An aspartate at the end of a run of acidic loop residues marks this site on a ferredoxin from Sphingobacterium. Nearby strands add further carboxylates and a hydrophobic patch. The binder is a nanobody, and all structures and binding effects described here come from computation rather than measurement.

Target sequence, possibly one domain of the protein: MILNANKLVAMKVRQVLIFKSSVKTKDKKNFLMQLVKTHLPQVQDATVDLDDEDAIFRFETEECCVDYLTNFLRSYGIQVDFLDRFVVA

Starting nanobody: QVQLQESGGGLVQAGSSLRLACAATGSVSNIYKMGWYRQAPGKQRGMVAIIRSNGSTKYADSVKGRFTISRDNAKNTVYLQMNSLKPEDTATYYCHARNVYLPSRDSGLSDYWGQGTQVTVSS

A model of the two together, with the target as the first chain:
């Protein structure tokens, strides 16, 4: 799907989403990655940086509702806070 | 790639103020976090202050209330206002930027560091 210059259509655009996370241990990182694999098929190339001060959780997707993902992870004891999104070319 | 240039360091008396600047050039559109780290001789590099693309900040406890990080988006420049300087603040201050890239897929680095600027606080 190609966006024209005069309107933005609700199209699937590949994006990188960046979250601050509560994931501070390797065990919680592994748990989060398993949740992504089993429940969030729209999430690709996900990583958590345990050495980052924010324990950055980042992934690529063509569609993701930030509120849904935040609430879903909270129900499993994982807090994430959305920081920003970037369109990948 | 991203180039980071620090400026504003120097030798000052305790209680004085300094303002550091870090200008980012190159492929800057995908940077989501910038910050300042410092390293004194014989010590490990430690976080001083960070500012995220959503405007939120974080400070080391030792500088809270004395240092303020800010950003000028038009200039891709981050500032560190350092007030009430102490001899313990003496260090090389490094600018840091982090982008959204995966090193295993994208060419280039996800983290960029400046060359550092010296801050020396004498009593």
């Amino acid at each position: 799907m190609i966006l024209n210059a005069n309107k933005l259509v609700a199209m699937k655009v590949r994006q990188v989403l960046i979250f601050k996370s509560s994931v501070k241990t390797k065990d919680k990182k592994n748990f989060l990655m398993q949740l992504v694999k089993t429940h969030l098929p729209q999430v690709q190339d996900a990583t958590v940086d345990l050495d980052d001060e924010d324990a950055i959780f980042r992934f690529e997707t063509e569609e993701c509702c930030v509120d849904y993902l935040t609430n879903f992870l909270r129900s499993y004891g994982i807090q994430v806070d959305f920081l920003d999104r970037f369109v990948v070319a | 790639q991203v180039q980071l240039q620090e400026s504003g360091g120097g030798l000052v008396q305790a209680g004085s103020s300094l303002r550091l600047a870090c200008a980012a050039t190159g492929s800057v559109s995908n940077i989501y976090k910038m910050g300042w780290y410092r390293q004194a001789p014989g010590k490990q590099r430690g976080m001083v202050a960070i500012i995220r693309s959503n405007g939120s900040t974080k400070y080391a406890d030792s500088v809270k209330g004395r240092f303020t990080i800010s950003r000028d988006n038009a200039k891709n420049t981050v500032y560190l206002q350092m007030n009430s300087l102490k001899p313990e603040d003496t260090a090389t201050y490094y600018c840091h930027a982090r982008n959204v890239y995966l090193p295993s897929r994208d060419s280039g680095l996800s983290d960029y560091w400046g060359q550092g600027t010296q801050v020396t606080v004498s009593s």

Numbering is sequential along each chain, not by an antibody scheme. The distinctive aspartate is target Asp54, which follows Asp52 and Glu53. Binder Lys33, Arg52 and Arg98, in the binding loops CDR1, CDR2 and CDR3 respectively, form salt bridges with this acidic loop. Binder Tyr32 and Val100 cover the hydrophobic patch around target Ile18 and Phe86. Each step edits the reference, meaning the best design so far, and edits are kept only if the result scores above it.

Step 1 makes p.Leu102Ile in CDR3, where the leucine lies against target Asp45 and Arg58. Predicted affinity is essentially unchanged, and the starting design remains the reference. The isoleucine contacts target Val88 instead, and binder Arg105 loses its salt bridge to target Glu60. A hydrophobic side chain of equal size seems acceptable here.

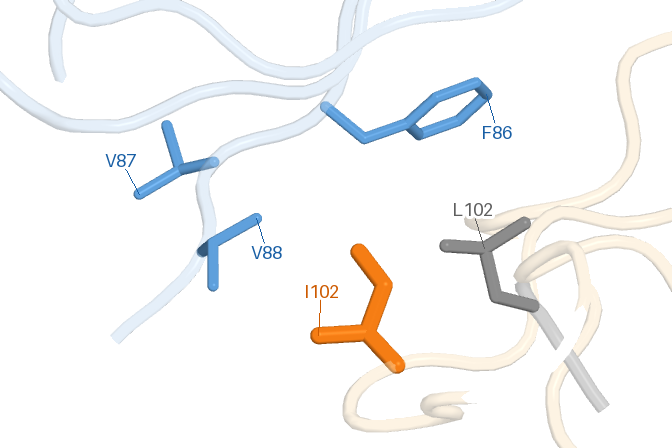
The p.Leu102Ile edit near target Phe86, Val87 and Val88, with the old binder laid onto the new pose, the old side chain gray, the new one orange and target residues blue. These views use one predicted model apiece and draw its polar contacts as dashes; the discussion ignores those that don't recur across predictions.

Step 2, p.Leu102Thr, puts a smaller, polar residue in place of the same leucine beside target Asp45 and Arg58. The design scores below the reference. Threonine only grazes target Val16 and Glu60, suggesting that it offers too little nonpolar surface.

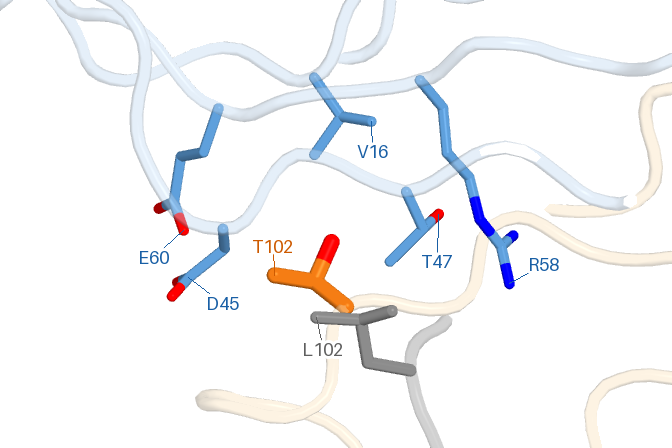
The p.Leu102Thr edit with target Val16, Asp45, Thr47, Arg58 and Glu60.

Step 3 combines p.Tyr32Asn in CDR1 with p.Ile50Val in CDR2. The tyrosine rests on target Ile18, Ile56 and Phe86, while the isoleucine just reaches target Asp54. Predicted affinity decreases. Neither new residue holds a steady contact, the binder shifts, and its Val100 leaves target Val16 and Phe86. Uncovering the hydrophobic patch is a plausible cause, although the two edits cannot be separated.

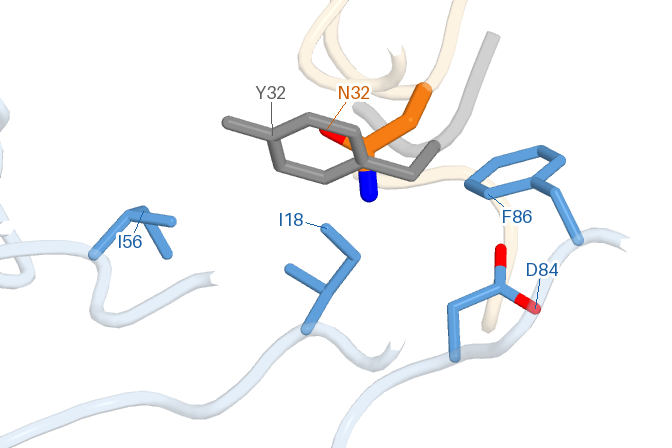
The p.Tyr32Asn edit with target Ile18, Ile56, Asp84 and Phe86.

Step 4 pairs p.Tyr32Lys, at the same patch, with p.Arg105Lys in CDR3, where the arginine bridges to target Asp45 and Glu60. The pair scores far below the reference. No reliable pose emerges, so new contacts are unknown. A charge against nonpolar side chains could be costly, as could losing arginine's broad hydrogen-bonding group.

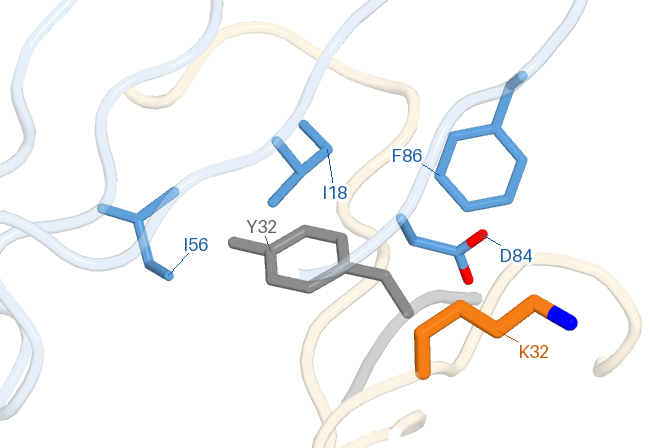
The p.Tyr32Lys edit with target Ile18, Ile56, Asp84 and Phe86.

Step 5 introduces p.Ser53Asn in CDR2 and p.Leu109Tyr in CDR3. The serine touches and hydrogen-bonds to target Asp84, whereas the leucine has no stable target partner. Predicted affinity increases, and both edits enter the reference. Asparagine keeps the hydrogen bond, and the tyrosine likewise makes no lasting contact. The contacts do not explain the gain or show which edit supplies it.

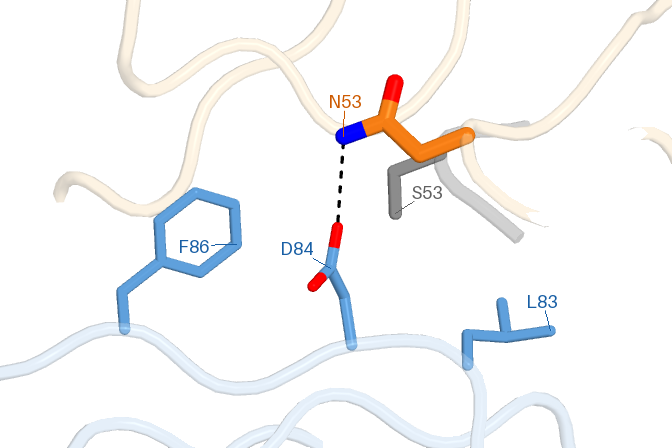
The p.Ser53Asn edit with target Leu83, Asp84 and Phe86.

In step 6, p.Asn54Ser shortens a CDR2 residue that brushes target Phe82 and Leu83. Predicted affinity decreases sharply, and the binder cannot be placed with confidence. Such light contacts hardly account for this; the asparagine may instead support the shape of its loop.

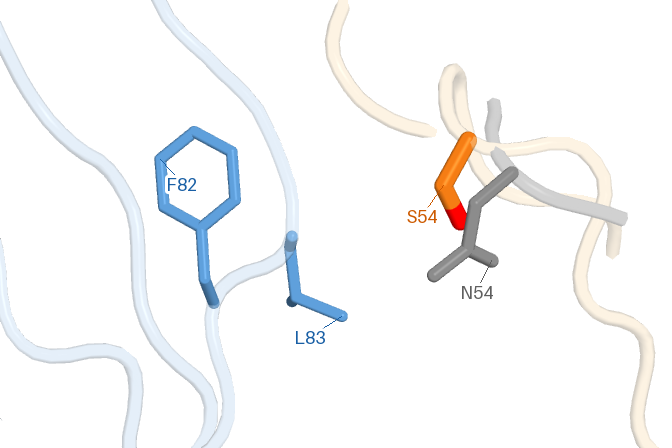
The p.Asn54Ser edit beside target Phe82 and Leu83.

Step 7 applies p.Tyr32Val alone, removing the ring that covers target Ile18, Ile56 and Phe86. This variant scores below the reference. Valine still meets Ile18 and Phe86 but not Ile56, and the backbone hydrogen bond to target Arg58 passes from binder Val100 to Tyr101. A small hydrophobic residue apparently spans too little of the patch.

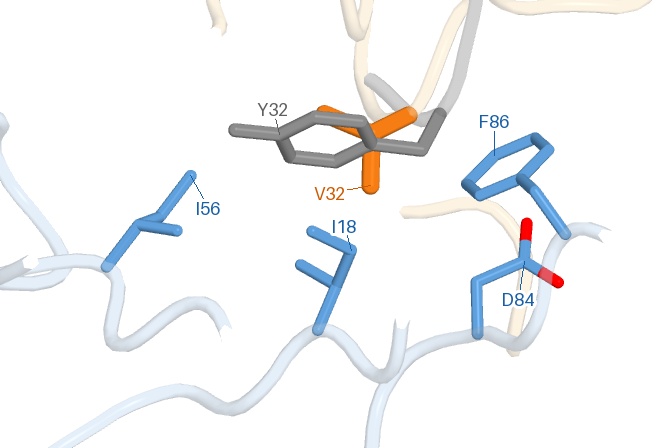
The p.Tyr32Val edit with target Ile18, Ile56, Asp84 and Phe86.

Step 8 makes p.Ile50His, where the isoleucine lightly touches target Asp54. The result falls far below the reference and has no dependable pose. A polar ring may fit poorly in the space the isoleucine fills, but no contacts are available to confirm this.

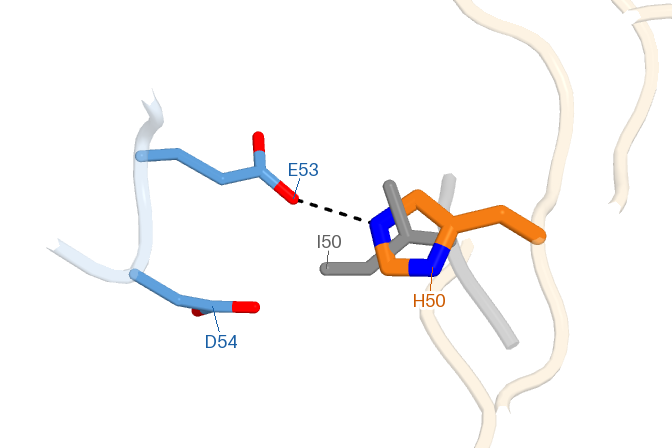
The p.Ile50His edit beside target Glu53 and Asp54.

In step 9, p.Arg98Ala truncates the CDR3 arginine that forms salt bridges with target Asp49 and Asp52. Predicted affinity decreases. Alanine has no steady contact with the target. The lost charge pairing is the likely cause, and a new salt bridge from binder Lys58 to target Glu53 does not appear to make up for it.

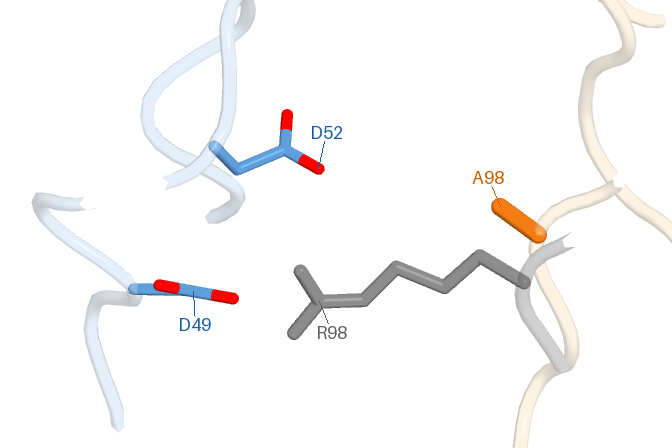
The p.Arg98Ala edit beside target Asp49 and Asp52.

Step 10, p.Lys33Arg, exchanges the CDR1 lysine that pairs with target Asp52 and Asp54. The design scores above the reference and replaces it. Arginine bridges to the same aspartates. Because the partners are unchanged, the gain may come from geometry: the longer side chain ends in a flat guanidinium group that can share hydrogen bonds between neighbouring carboxylates.

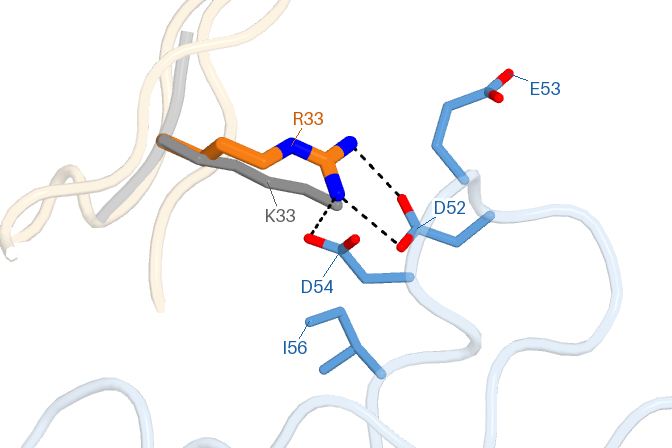
The p.Lys33Arg edit with target Asp52, Glu53, Asp54 and Ile56.

Step 11 joins p.Arg52Tyr to the reversion p.Asn53Ser in CDR2. The arginine bridges to target Asp54, lies on Leu83 and sits near the like-charged Lys20; the asparagine hydrogen-bonds to target Asp84. A large decrease in predicted affinity follows. Tyrosine contacts the arginine's former neighbours and hydrogen-bonds to Asp54, while serine keeps the Asp84 bond. The pose moves, however, and binder Arg98 loses its bridge to target Asp49. Lost charge pairing may contribute, but this step isolates neither edit.

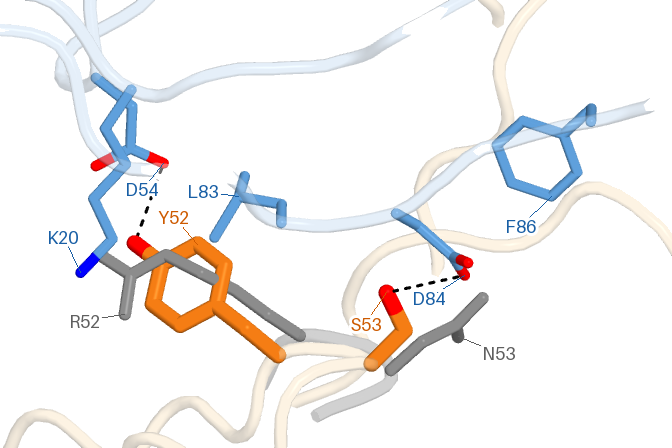
The p.Arg52Tyr and p.Asn53Ser edits with target Lys20, Asp54, Leu83 and Asp84.

Step 12 alters CDR1 with p.Asn30Gly and p.Tyr32Trp. The asparagine skims target Phe86, and the tyrosine covers target Ile18, Ile56 and Phe86. Together the edits score far below the reference. Both positions keep their partners, but binder Val100 loses target Ile18 and binder Arg105 loses its bridge to target Glu60. The larger ring may displace CDR3, or glycine may loosen CDR1.

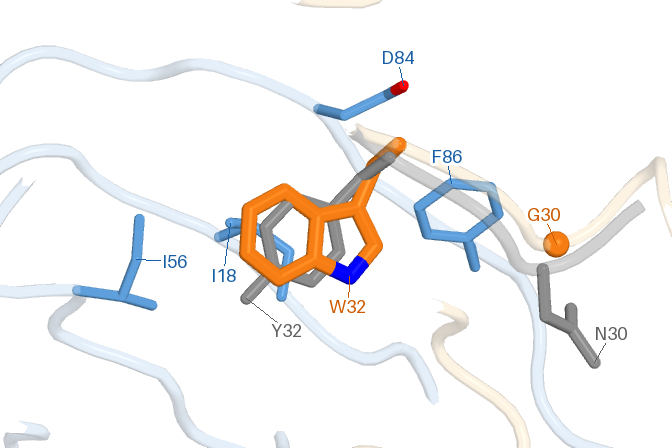
The p.Tyr32Trp and p.Asn30Gly edits with target Ile18, Ile56, Asp84 and Phe86.

Step 13 makes p.Arg52Tyr by itself, replacing the arginine next to target Lys20, Asp54 and Leu83. Predicted affinity decreases steeply. Tyrosine lies against Lys20 and Leu83 and hydrogen-bonds to Asp54, while the pose shifts and binder Met47 leaves target Glu53. This edit alone is thus enough for a large loss. The salt bridge to Asp54 probably outweighs any repulsion from Lys20.

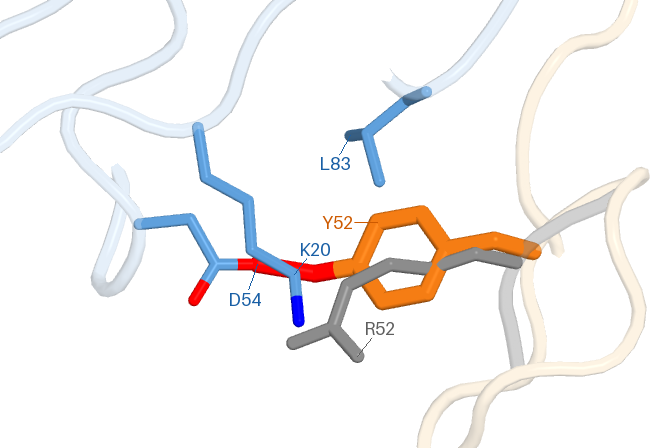
The p.Arg52Tyr edit with target Lys20, Asp54 and Leu83.

Step 14 combines p.Ile31Leu, at a CDR1 residue in faint contact with target Phe86, and p.Arg98Ile, at the arginine paired with target Asp49 and Asp52. The design scores far below the reference. Leucine makes no steady contact, and the new isoleucine only grazes Asp52. The binder moves, taking its Tyr32 off target Ile18 and Phe86. This agrees with a need for charge at position 98, though either edit could explain the greater loss than in step 9.

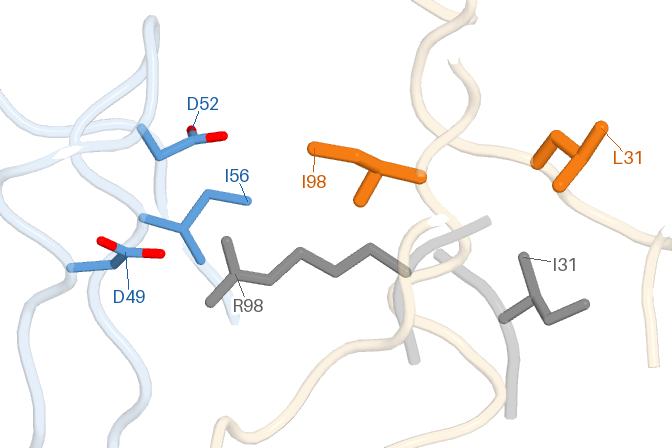
The p.Arg98Ile and p.Ile31Leu edits with target Asp49, Asp52 and Ile56.

In step 15, p.Leu102Ser replaces a leucine that now only brushes target Asp45, Thr47 and Arg58. Predicted affinity decreases greatly. Serine makes marginal contacts with target Arg58, Glu60 and Val88, and binder Arg105 loses its bridge to Glu60. That bridge also disappears without penalty in step 1, so reduced hydrophobic bulk better fits the results at this position.

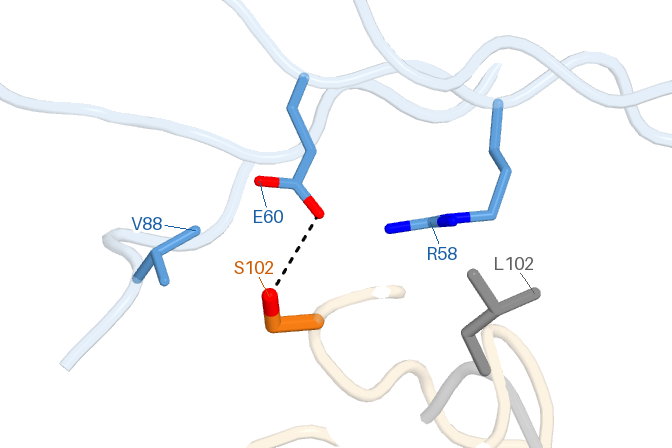
The p.Leu102Ser edit near target Arg58, Glu60 and Val88, with the old binder laid onto the new pose.

Step 16, p.Ile50Tyr, enlarges a residue that just reaches target Glu53 and Asp54. It scores below the reference. Tyrosine presses against both and hydrogen-bonds to Asp54, but binder Lys58 loses its bond to the Glu53 backbone and binder Val100 leaves target Ile18. The added contacts seem to come at the expense of existing ones.

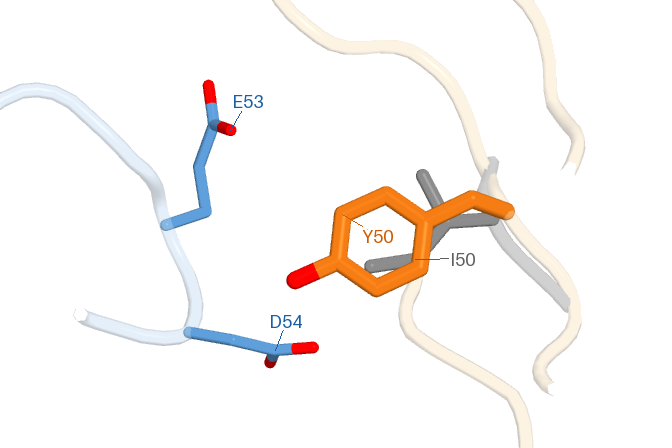
The p.Ile50Tyr edit beside target Glu53 and Asp54.

Step 17 makes p.Ser29Val in CDR1, where serine has only glancing contact with target Phe86. Predicted affinity decreases. Valine is equally peripheral, and binder Val100 gains contact with target Val16, so the contacts leave this result unexplained.

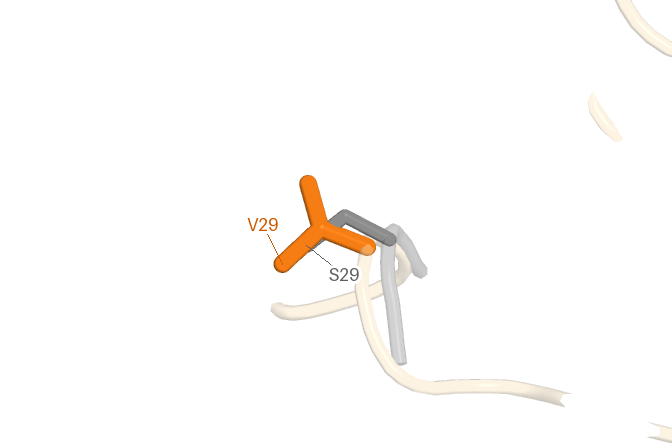
The p.Ser29Val edit, with no target residue close enough to be drawn.

Step 18 couples p.Asn30Arg, at the edge of target Phe86, with p.Arg52Tyr, at the arginine bridging to target Asp54. The combination scores far below the reference. The new arginine scarcely reaches Phe86, and tyrosine again hydrogen-bonds to Asp54 while resting on target Lys20 and Leu83. Given step 13, the tyrosine probably suffices for the loss, and a charge added at position 30 does not rescue it.

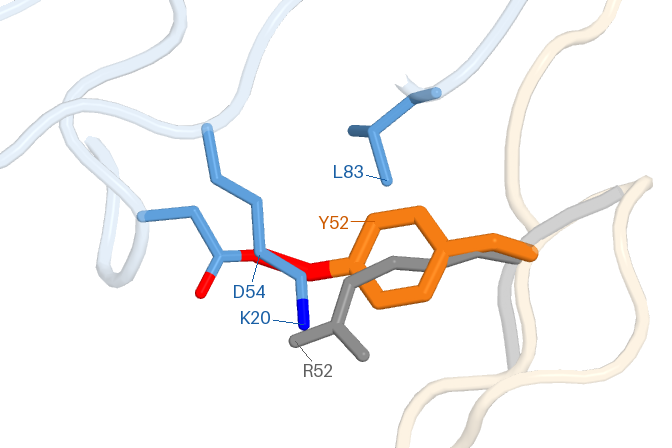
The p.Arg52Tyr edit among target Lys20, Asp54 and Leu83.

Step 19 introduces p.Arg33Tyr and p.Asn54Ser. The arginine pairs with target Asp52 and Asp54, and the asparagine skims target Phe82 and Leu83. Predicted affinity decreases strongly, with no trustworthy pose. Removing a charge from beside the acidic loop is plausibly harmful, but the serine edit alone has a similar effect in step 6, so the tyrosine's share is unknown.

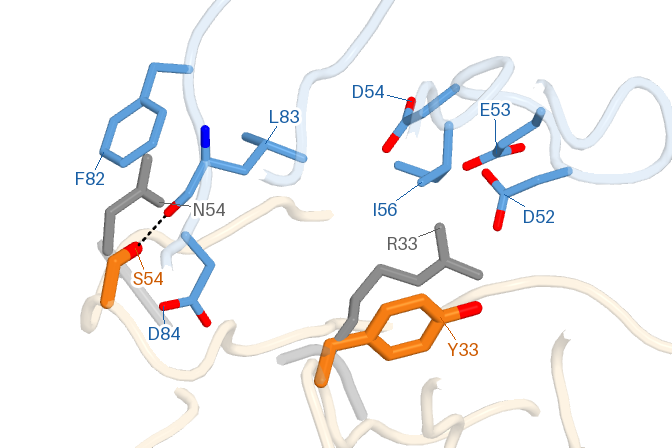
The p.Arg33Tyr and p.Asn54Ser edits with target Asp52, Glu53, Asp54, Phe82 and Leu83.

The best design overall is that of step 10, carrying p.Lys33Arg, p.Ser53Asn and p.Leu109Tyr. It scores far above the starting nanobody, and its interface is predicted with moderate confidence.

Final nanobody: QVQLQESGGGLVQAGSSLRLACAATGSVSNIYRMGWYRQAPGKQRGMVAIIRNNGSTKYADSVKGRFTISRDNAKNTVYLQMNSLKPEDTATYYCHARNVYLPSRDSGYSDYWGQGTQVTVSS

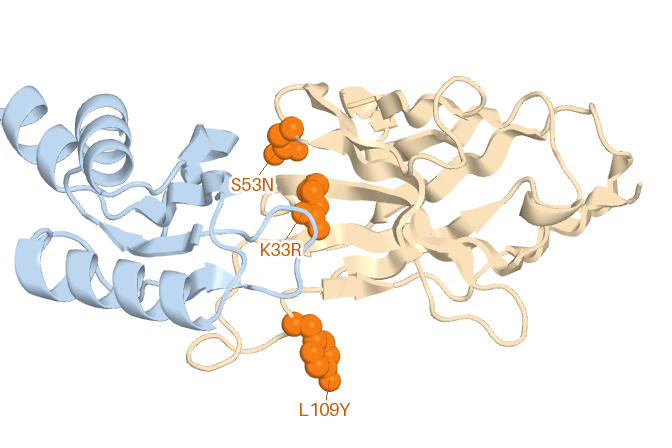
The whole final complex, with the target pale blue, the binder pale orange and side chains that differ from the start as orange spheres.

For this target, the predictions favor positive side chains placed directly against its carboxylates. Arginine is preferred to lysine at binder position 33, facing target Asp52 and Asp54. Arginine is also favored at position 52, facing target Asp54, and at position 98, facing target Asp49 and Asp52. Binder Arg105 extends this pattern to target Asp45 and Glu60, while binder Met47 and Lys58 hold target Glu53, although none of these three is tested alone.

Over the hydrophobic patch, the predictions favor tyrosine at binder position 32, accompanied by Val100. They also favor leucine or isoleucine at position 102, isoleucine at 50, asparagine at 54 and serine at 29, despite light contacts there. Binder Asn53, which hydrogen-bonds to target Asp84, is supported only jointly with Tyr109. The changes to avoid, on these predictions, are neutral replacements for the arginines at the acidic loop, a smaller side chain at position 32, rings at 50 and small polar residues at 102.